The target was a SLOG family protein from Streptomyces.

Target sequence: MKILVTGSRDWEDAATVERAIFHALYETKTAHRESVLIHGACPTGADAQAARYATAMGMHVLAVPAQWDRWGKSAGYIRNGEMIDLDPDVCLAFIRSRSRGASMTADLAEKAGIETRRVLA

Starting minibinder sequence: MSLEEREEASLLGLDQAIYLAERALRLAESGRYEETRRILSALRTVIEFIEEVERGRDYSPEFLAEFRAASRELRDRIAEALEELRRARRR

Computed backbone of the complex, before any changes:
């Protein structure tokens, strides 16, 4: 199972991120070690929290960094499309204070037909 | 999910957690304490889940017996790993 995590850089509640990942795998009877956690390589917030949890629980972790040197201001948008193109089974979006960046990735996943779950704070 | 599917998924989740708790114990015995703490911290999510299942009322007696036995095994492995961490702090 491929789980895309996106979220605000200032997301604080790691337990909420961890529960969301756990329950997504529980619902599909999927082992952590047979699953991939996809994230945008943000060093803080939901990305970092999800990556730490995934590593601890034995999931495969696939970080997709933005290529700022190559694409400039477009790098974030391009990176988000690259994550969607990996065809995740579910997108988990952790959105604080109506962050537009995290909301945009969730909207893109939804438009691509990916099951998308938003957690607001 | 049907009741039977929830029972199967719950036991799968516990089996994975026992494996990870045993790994955490081995890491602690080898002096790899930060890795031990990370696994134990992540396993708090499984402990919360166990408590949710134990509050459920629809599960079969056969499942609950198996689930409780596996839950005790998980808690024992976690306790052993925690004891190794405590010994390290006293050294």
């Amino acid at each position: 199972m491929k789980i895309l995590v996106t979220g605000s850089r200032d997301w604080e509640d790691a337990a909420t991120v961890e529960r969301a990942i756990f329950h997504a795998l529980y619902e599909t009877k999927t082992a952590h070690r047979e699953s991939v956690l996809i994230h945008g390589a943000c060093p803080t917030g939901a990305d970092a929290q999800a990556a730490r949890y995934a590593t601890a629980m034995g999931m495969h972790v696939l970080a997709v960094p933005a290529q700022w040197d190559r694409w400039g201001k477009s790098a974030g948008y391009i990176r988000n499309g690259e994550m969607i193109d990996l065809d995740p089974d579910v997108c988990l979006a952790f959105i604080r204070s109506r962050s537009r960046g995290a909301s945009m990735t969730a909207d893109l996943a939804e438009k691509a037909g990916i099951e998308t779950r938003r957690v607001l704070a | 999910m049907s009741l039977e599917e929830r029972e199967e998924a719950s036991l799968l989740g516990l089996d994975q957690a026992i494996y990870l708790a045993e790994r955490a114990l081995r890491l602690a015995e080898s002096g790899r304490y930060e890795e031990t703490r990370r696994i134990l911290s992540a396993l708090r999510t499984v402990i919360e889940f166990i408590e949710e299942v134990e509050r459920g009322r629809d599960y079969s007696p056969e499942f609950l017996a198996e689930f409780r036995a596996a839950s005790r095994e998980l808690r024992d492995r976690i306790a052993e790993a925690l004891e190794e961490l405590r010994r390290a702090r006293r050294r």

Every structure and binding outcome described here was predicted by computation, and none was measured.

Consider first M1Q, in a loop at the binder's N-terminus, where Met1 lay against target Glu27. The substitution was predicted to weaken binding greatly, and the starting design remained the baseline. The variant could not be placed reliably on the target. Methionine's greasy side chain may have covered the hydrocarbon part of Glu27 better than a polar amide could.

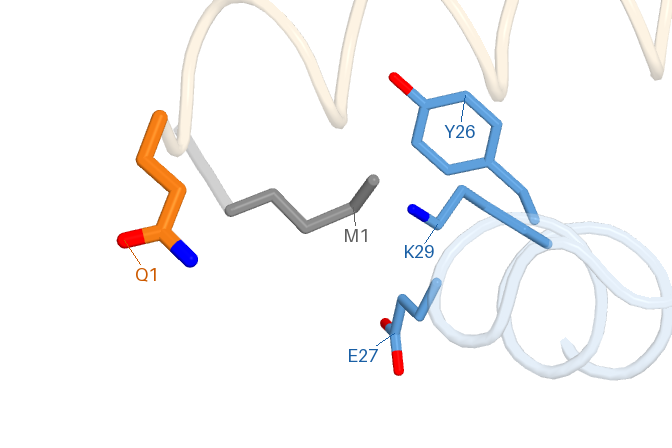
M1Q near target Tyr26, Glu27 and Lys29, laid onto the earlier design's pose, with the old side chain gray, the new one orange and target residues blue. Throughout, dashed lines are the polar contacts of just the one model drawn; the description keeps to bonds found in a majority of the models.

E48F replaced a glutamate in the binder's second helix that formed a salt bridge with target Arg19. With this change, predicted binding weakened. Phe48 still rested against the arginine, but that contact apparently did not make up for the lost charge pair.

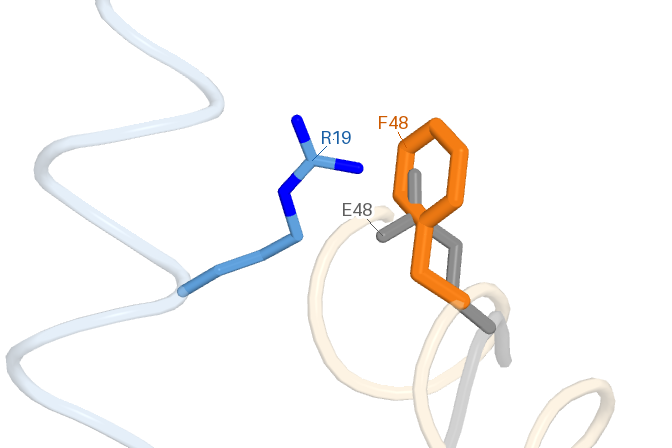
E48F beside target Arg19.

In the binder's first helix, Gln16 touched target Ala31 and hydrogen-bonded to the backbone of His32. With Q16M, the binder's modelled hold loosened sharply. No dependable arrangement of the complex emerged. Methionine is similar in length to glutamine but lacks its amide, which suggested that this target loop needed a polar partner.

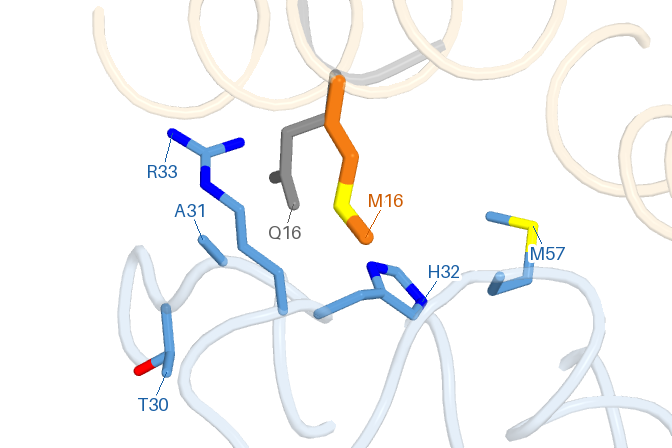
Q16M laid onto the earlier design's pose, near target Thr30, Ala31, His32, Arg33 and Met57.

A9M lengthened a first-helix alanine that sat against target Tyr26 and Lys29. The mutant was expected to bind far less avidly than the baseline. Its position on the target was uncertain, perhaps because the longer side chain kept the helix from approaching closely.

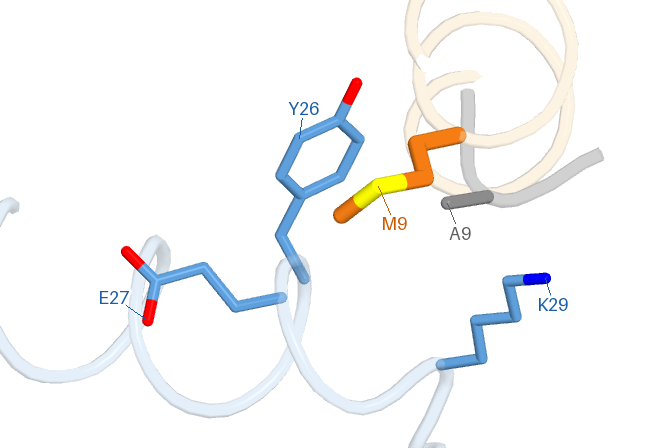
A9M with target Tyr26, Glu27 and Lys29.

The next design, E48K, reversed the charge of the binder's partner for target Arg19. It worsened predicted binding and yielded no trustworthy complex. Lysine would be expected to repel arginine, and together with E48F the result argued for an acid here.

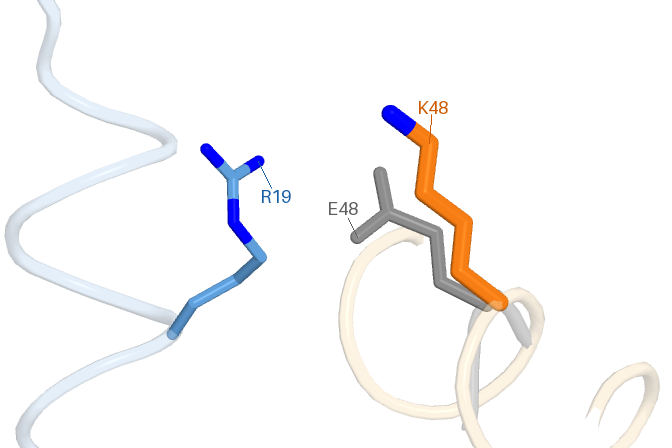
E48K beside target Arg19.

A9R returned to the binder alanine next to target Tyr26 and Lys29. Computed binding fell steeply, and the binder again had no well-defined placement. Arginine brought a positive charge near Lys29, although bulk alone could account for both this result and that of A9M.

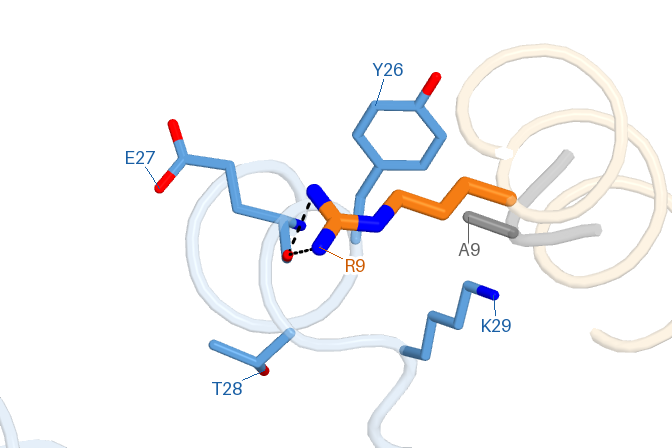
A9R with target Tyr26, Glu27, Thr28 and Lys29.

L20V shortened a first-helix side chain that contacted target Met57. The predicted hold tightened greatly, and this design became the baseline. Val20 kept the Met57 contact while its neighbors adjusted. Binder Gln16 gave up its Ala31 contact and His32 backbone bond, instead lying against His32 and hydrogen-bonding to target Arg33. Binder Arg23 gained a hydrogen bond to the backbone of target Ala56. The smaller residue may have let the helix settle more comfortably.

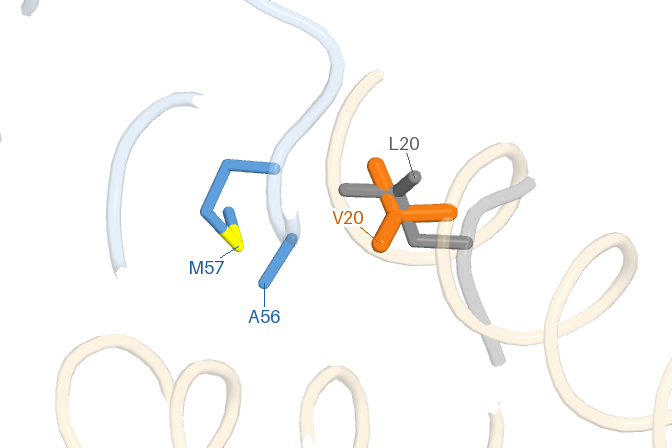
L20V next to target Ala56 and Met57.

R6W/Q16T altered two first-helix residues: Arg6, which only grazed target Tyr26, and Gln16, now engaged with target His32 and Arg33. The double mutant was expected to bind much less avidly than the baseline. It could not be docked with confidence. Threonine may have been too short to reach the loop, but this design could not separate the two substitutions.

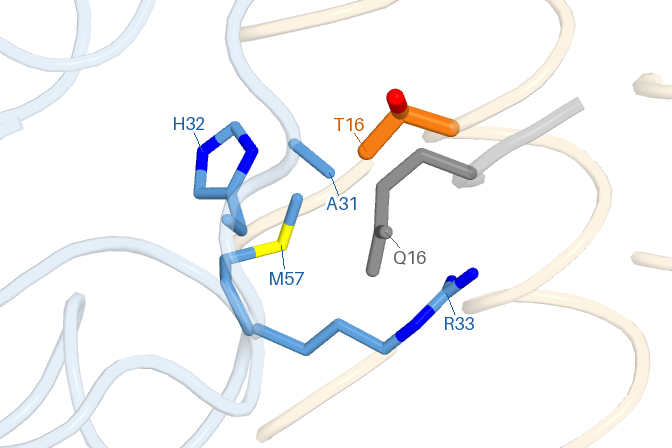
Q16T, from R6W/Q16T, near target Ala31, His32, Arg33 and Met57.

Consider A9V, a more modest enlargement of the binder alanine facing target Tyr26 and Lys29. It made predicted binding much worse. Val9 retained both contacts, but binder Met1 lost target Glu27, and Gln16 no longer lay against target His32. Valine is less favorable in helices than alanine, yet the simplest inference from all three replacements was that position 9 had little spare room.

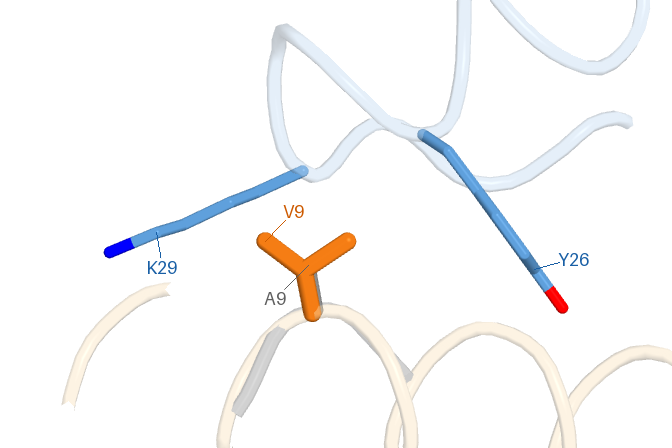
A9V with target Tyr26 and Lys29.

V46F put an aromatic ring in the second helix, where Val46 touched target Phe22. Modelled binding weakened markedly. Phe46 reached target His32 and Met57 as well as Phe22, and binder Tyr19 met target Arg33. However, binder Thr45 switched its hydrogen bond from target Glu18 to Tyr53, and Met1 lost target Glu27. The ring probably shifted the binder, so that wider contact came with a poorer fit.

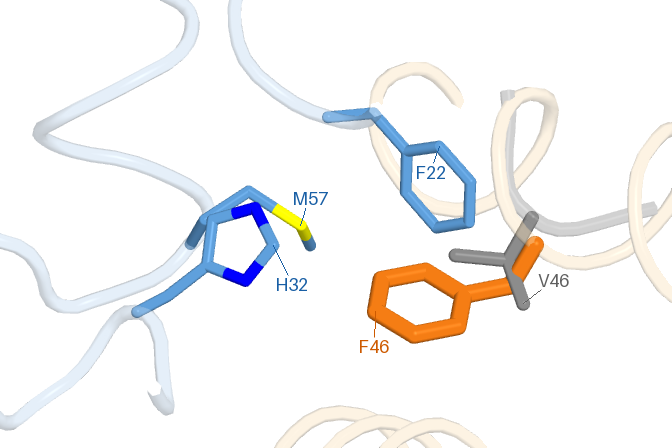
V46F among target Phe22, His32 and Met57.

R6W was then made alone, replacing the binder arginine that brushed target Tyr26. The computed hold loosened greatly. Trp6 lay against Tyr26, binder Ser10 hydrogen-bonded to the same tyrosine, and binder Gln16 and Phe49 picked up target Ala31 and His23, respectively. Binder Thr45 lost target Phe22, but the contacts did not readily explain so large a decline. R6W could therefore have accounted for the R6W/Q16T result, leaving the effect of Thr16 unknown.

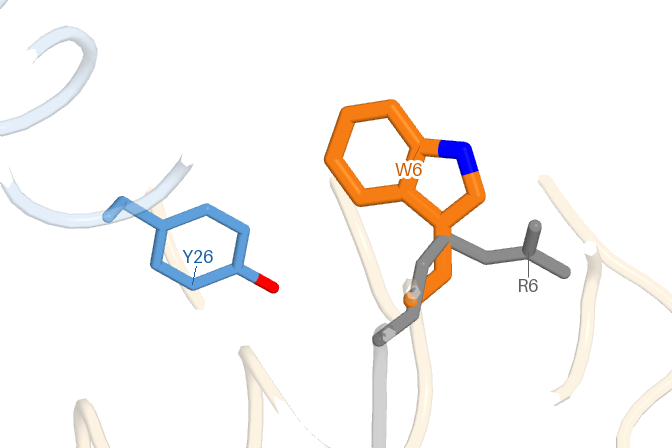
R6W beside target Tyr26.

V20I/R23Y changed the binder valine on target Met57 and the first-helix arginine bonded to the backbone of target Ala56. This mutant was predicted to bind far less avidly than the baseline. Ile20 still touched Met57 and binder Gln16 regained target Ala31, but Tyr23 found no lasting partner. Extra bulk at position 20, the new ring or the lost hydrogen bond might each have contributed.

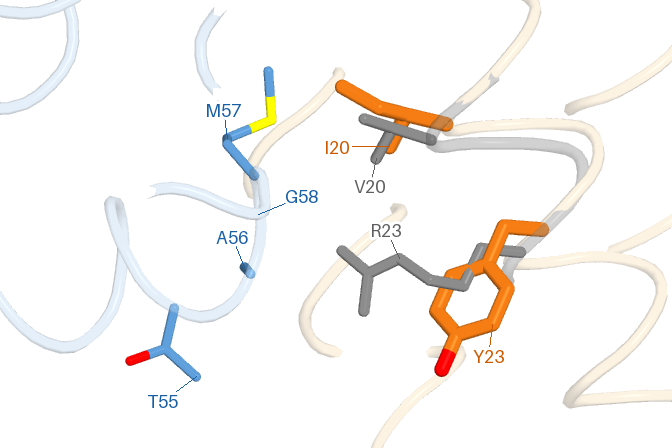
V20I/R23Y near target Thr55, Ala56, Met57 and Gly58.

R23N shortened that same binder arginine, the hydrogen-bond donor to target Ala56. It left predicted binding about the same, and the baseline was retained. Asn23 made no consistent contact, while binder Tyr19 came against target Arg33. The Ala56 bond thus seemed dispensable, and its loss alone was unlikely to explain V20I/R23Y.

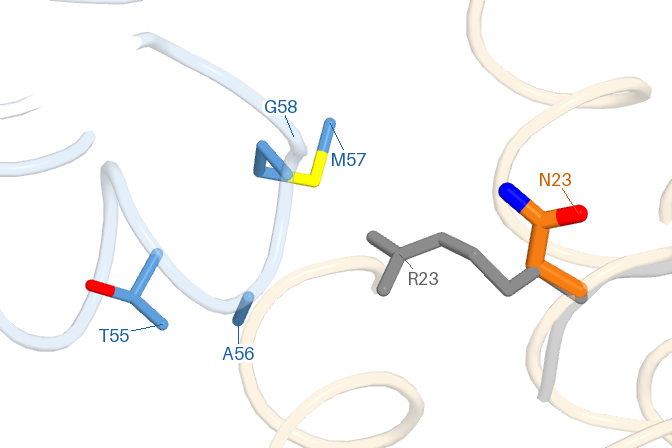
R23N near target Thr55, Ala56, Met57 and Gly58.

L43Y/F49Y introduced two tyrosines into the second helix, where Leu43 contacted target Met57 and Phe49 contacted target Phe22 and Tyr26. Predicted binding dropped sharply, and no reliable complex was obtained. Crowding at position 43 or a hydroxyl forced into a nonpolar patch at 49 was plausible, but neither substitution was tested alone.

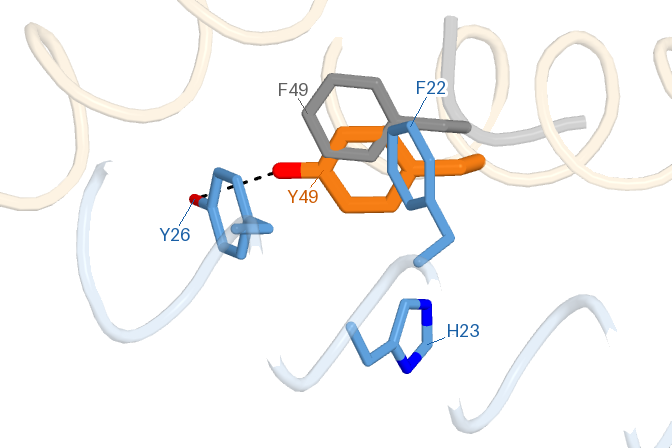
F49Y, from L43Y/F49Y, with target Phe22, His23 and Tyr26.

Y19E replaced a first-helix tyrosine that had no persistent target contact in the baseline. The modelled hold tightened, and the substitution was carried forward alongside L20V. Glu19 formed a salt bridge with target Arg33, taking over from binder Gln16, which lost its bond to that arginine and returned to target Ala31. On the binder, Glu5 also gained contact with target Lys29 as Ala9 lost it. The likely benefit was that a mostly idle position now complemented a positive charge.

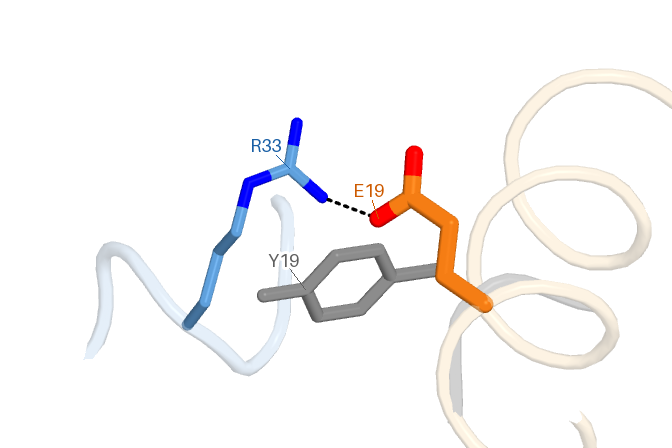
Y19E beside target Arg33.

Q16E/R38E added two acids to the binder. Gln16 had touched target Ala31 and bonded to the His32 backbone, while Arg38, in the second helix, only skimmed target Ala56. The mutant was expected to bind more avidly and became the new baseline.

Glu16 lay against Ala31 and His32, hydrogen-bonded to the His32 side chain and the backbone of His32 and Arg33, and formed a salt bridge with Arg33. Glu38 made only glancing contact with target Arg52 and Ala56. Binder Glu8 and Thr45 also settled against target Lys29 and Tyr53, respectively. The contacts pointed toward Glu16, but reversing a charge near Arg52 could also have helped, and the two effects were not separated.

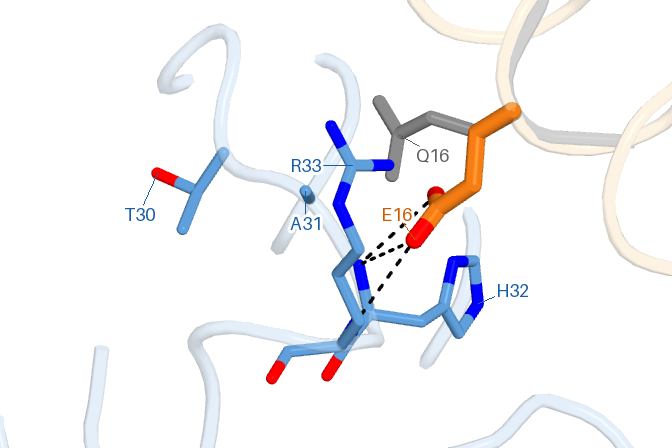
Q16E, from Q16E/R38E, with target Thr30, Ala31, His32 and Arg33.

Consider A42V, which enlarged a second-helix alanine resting on target Tyr53 and Met57. It worsened predicted binding, so the baseline stood. Val42 additionally reached target Ala56, and the first helix rearranged its contacts along target Lys29, Thr30 and Ala31. However, binder Leu43 lost target Met57 and Thr45 lost target Phe22, suggesting that valine wedged the second helix away from the surface.

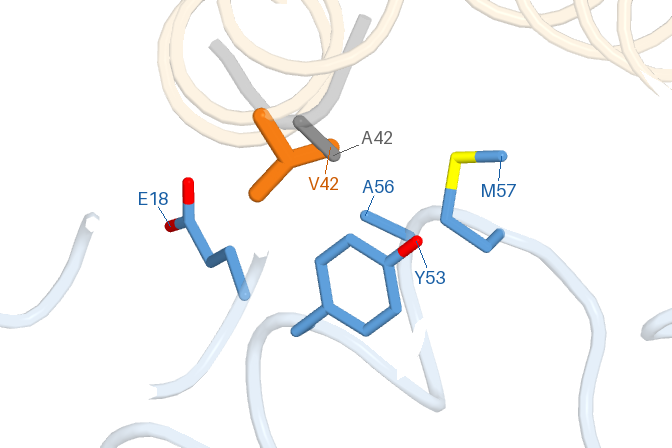
A42V with target Glu18, Tyr53, Ala56 and Met57.

The best design overall was Q16E/Y19E/L20V/R38E, which had a confidently modelled interface and was predicted to bind far better than the starting minibinder.

Final sequence: MSLEEREEASLLGLDEAIEVAERALRLAESGRYEETREILSALRTVIEFIEEVERGRDYSPEFLAEFRAASRELRDRIAEALEELRRARRR

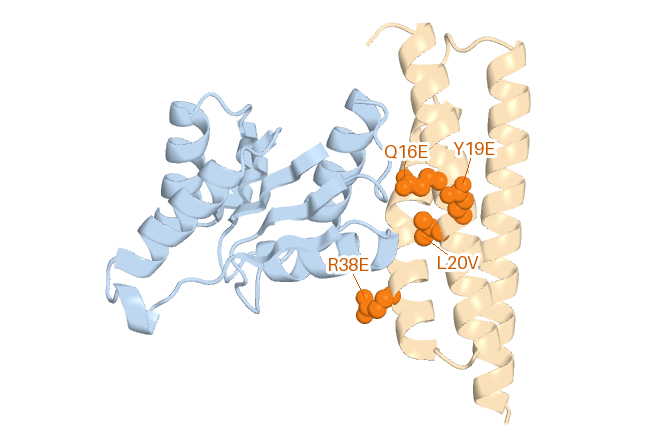
The final complex, with the target pale blue, the binder pale orange and side chains that differ from the start as orange spheres.

For this target, the predictions favored a closely fitted nonpolar center bordered by acids. Binder Val46 and Phe49 covered target Phe22, with Phe49 also reaching Tyr26 and Thr45 adding contact beside its hydrogen bond to target Glu18. Binder Val20, Ala42 and Leu43 gathered around target Met57. Compact side chains were preferred: alanine at 9 and 42, and valine at 20 and 46. Methionine was favored over glutamine at position 1.

Around this center, binder Glu48 paired with target Arg19, Glu8 with Lys29, and Glu16 and Glu19 with Arg33. The evidence for an acid was clearest at 19 and 48, since Glu8 was never varied and Glu16 arrived with Glu38. Position 23 tolerated asparagine. The predictions argued against removing the acid at 48, placing methionine at 16, introducing tryptophan at 6, or enlarging positions 9, 42 and 46, even when the larger residue touched more of the target.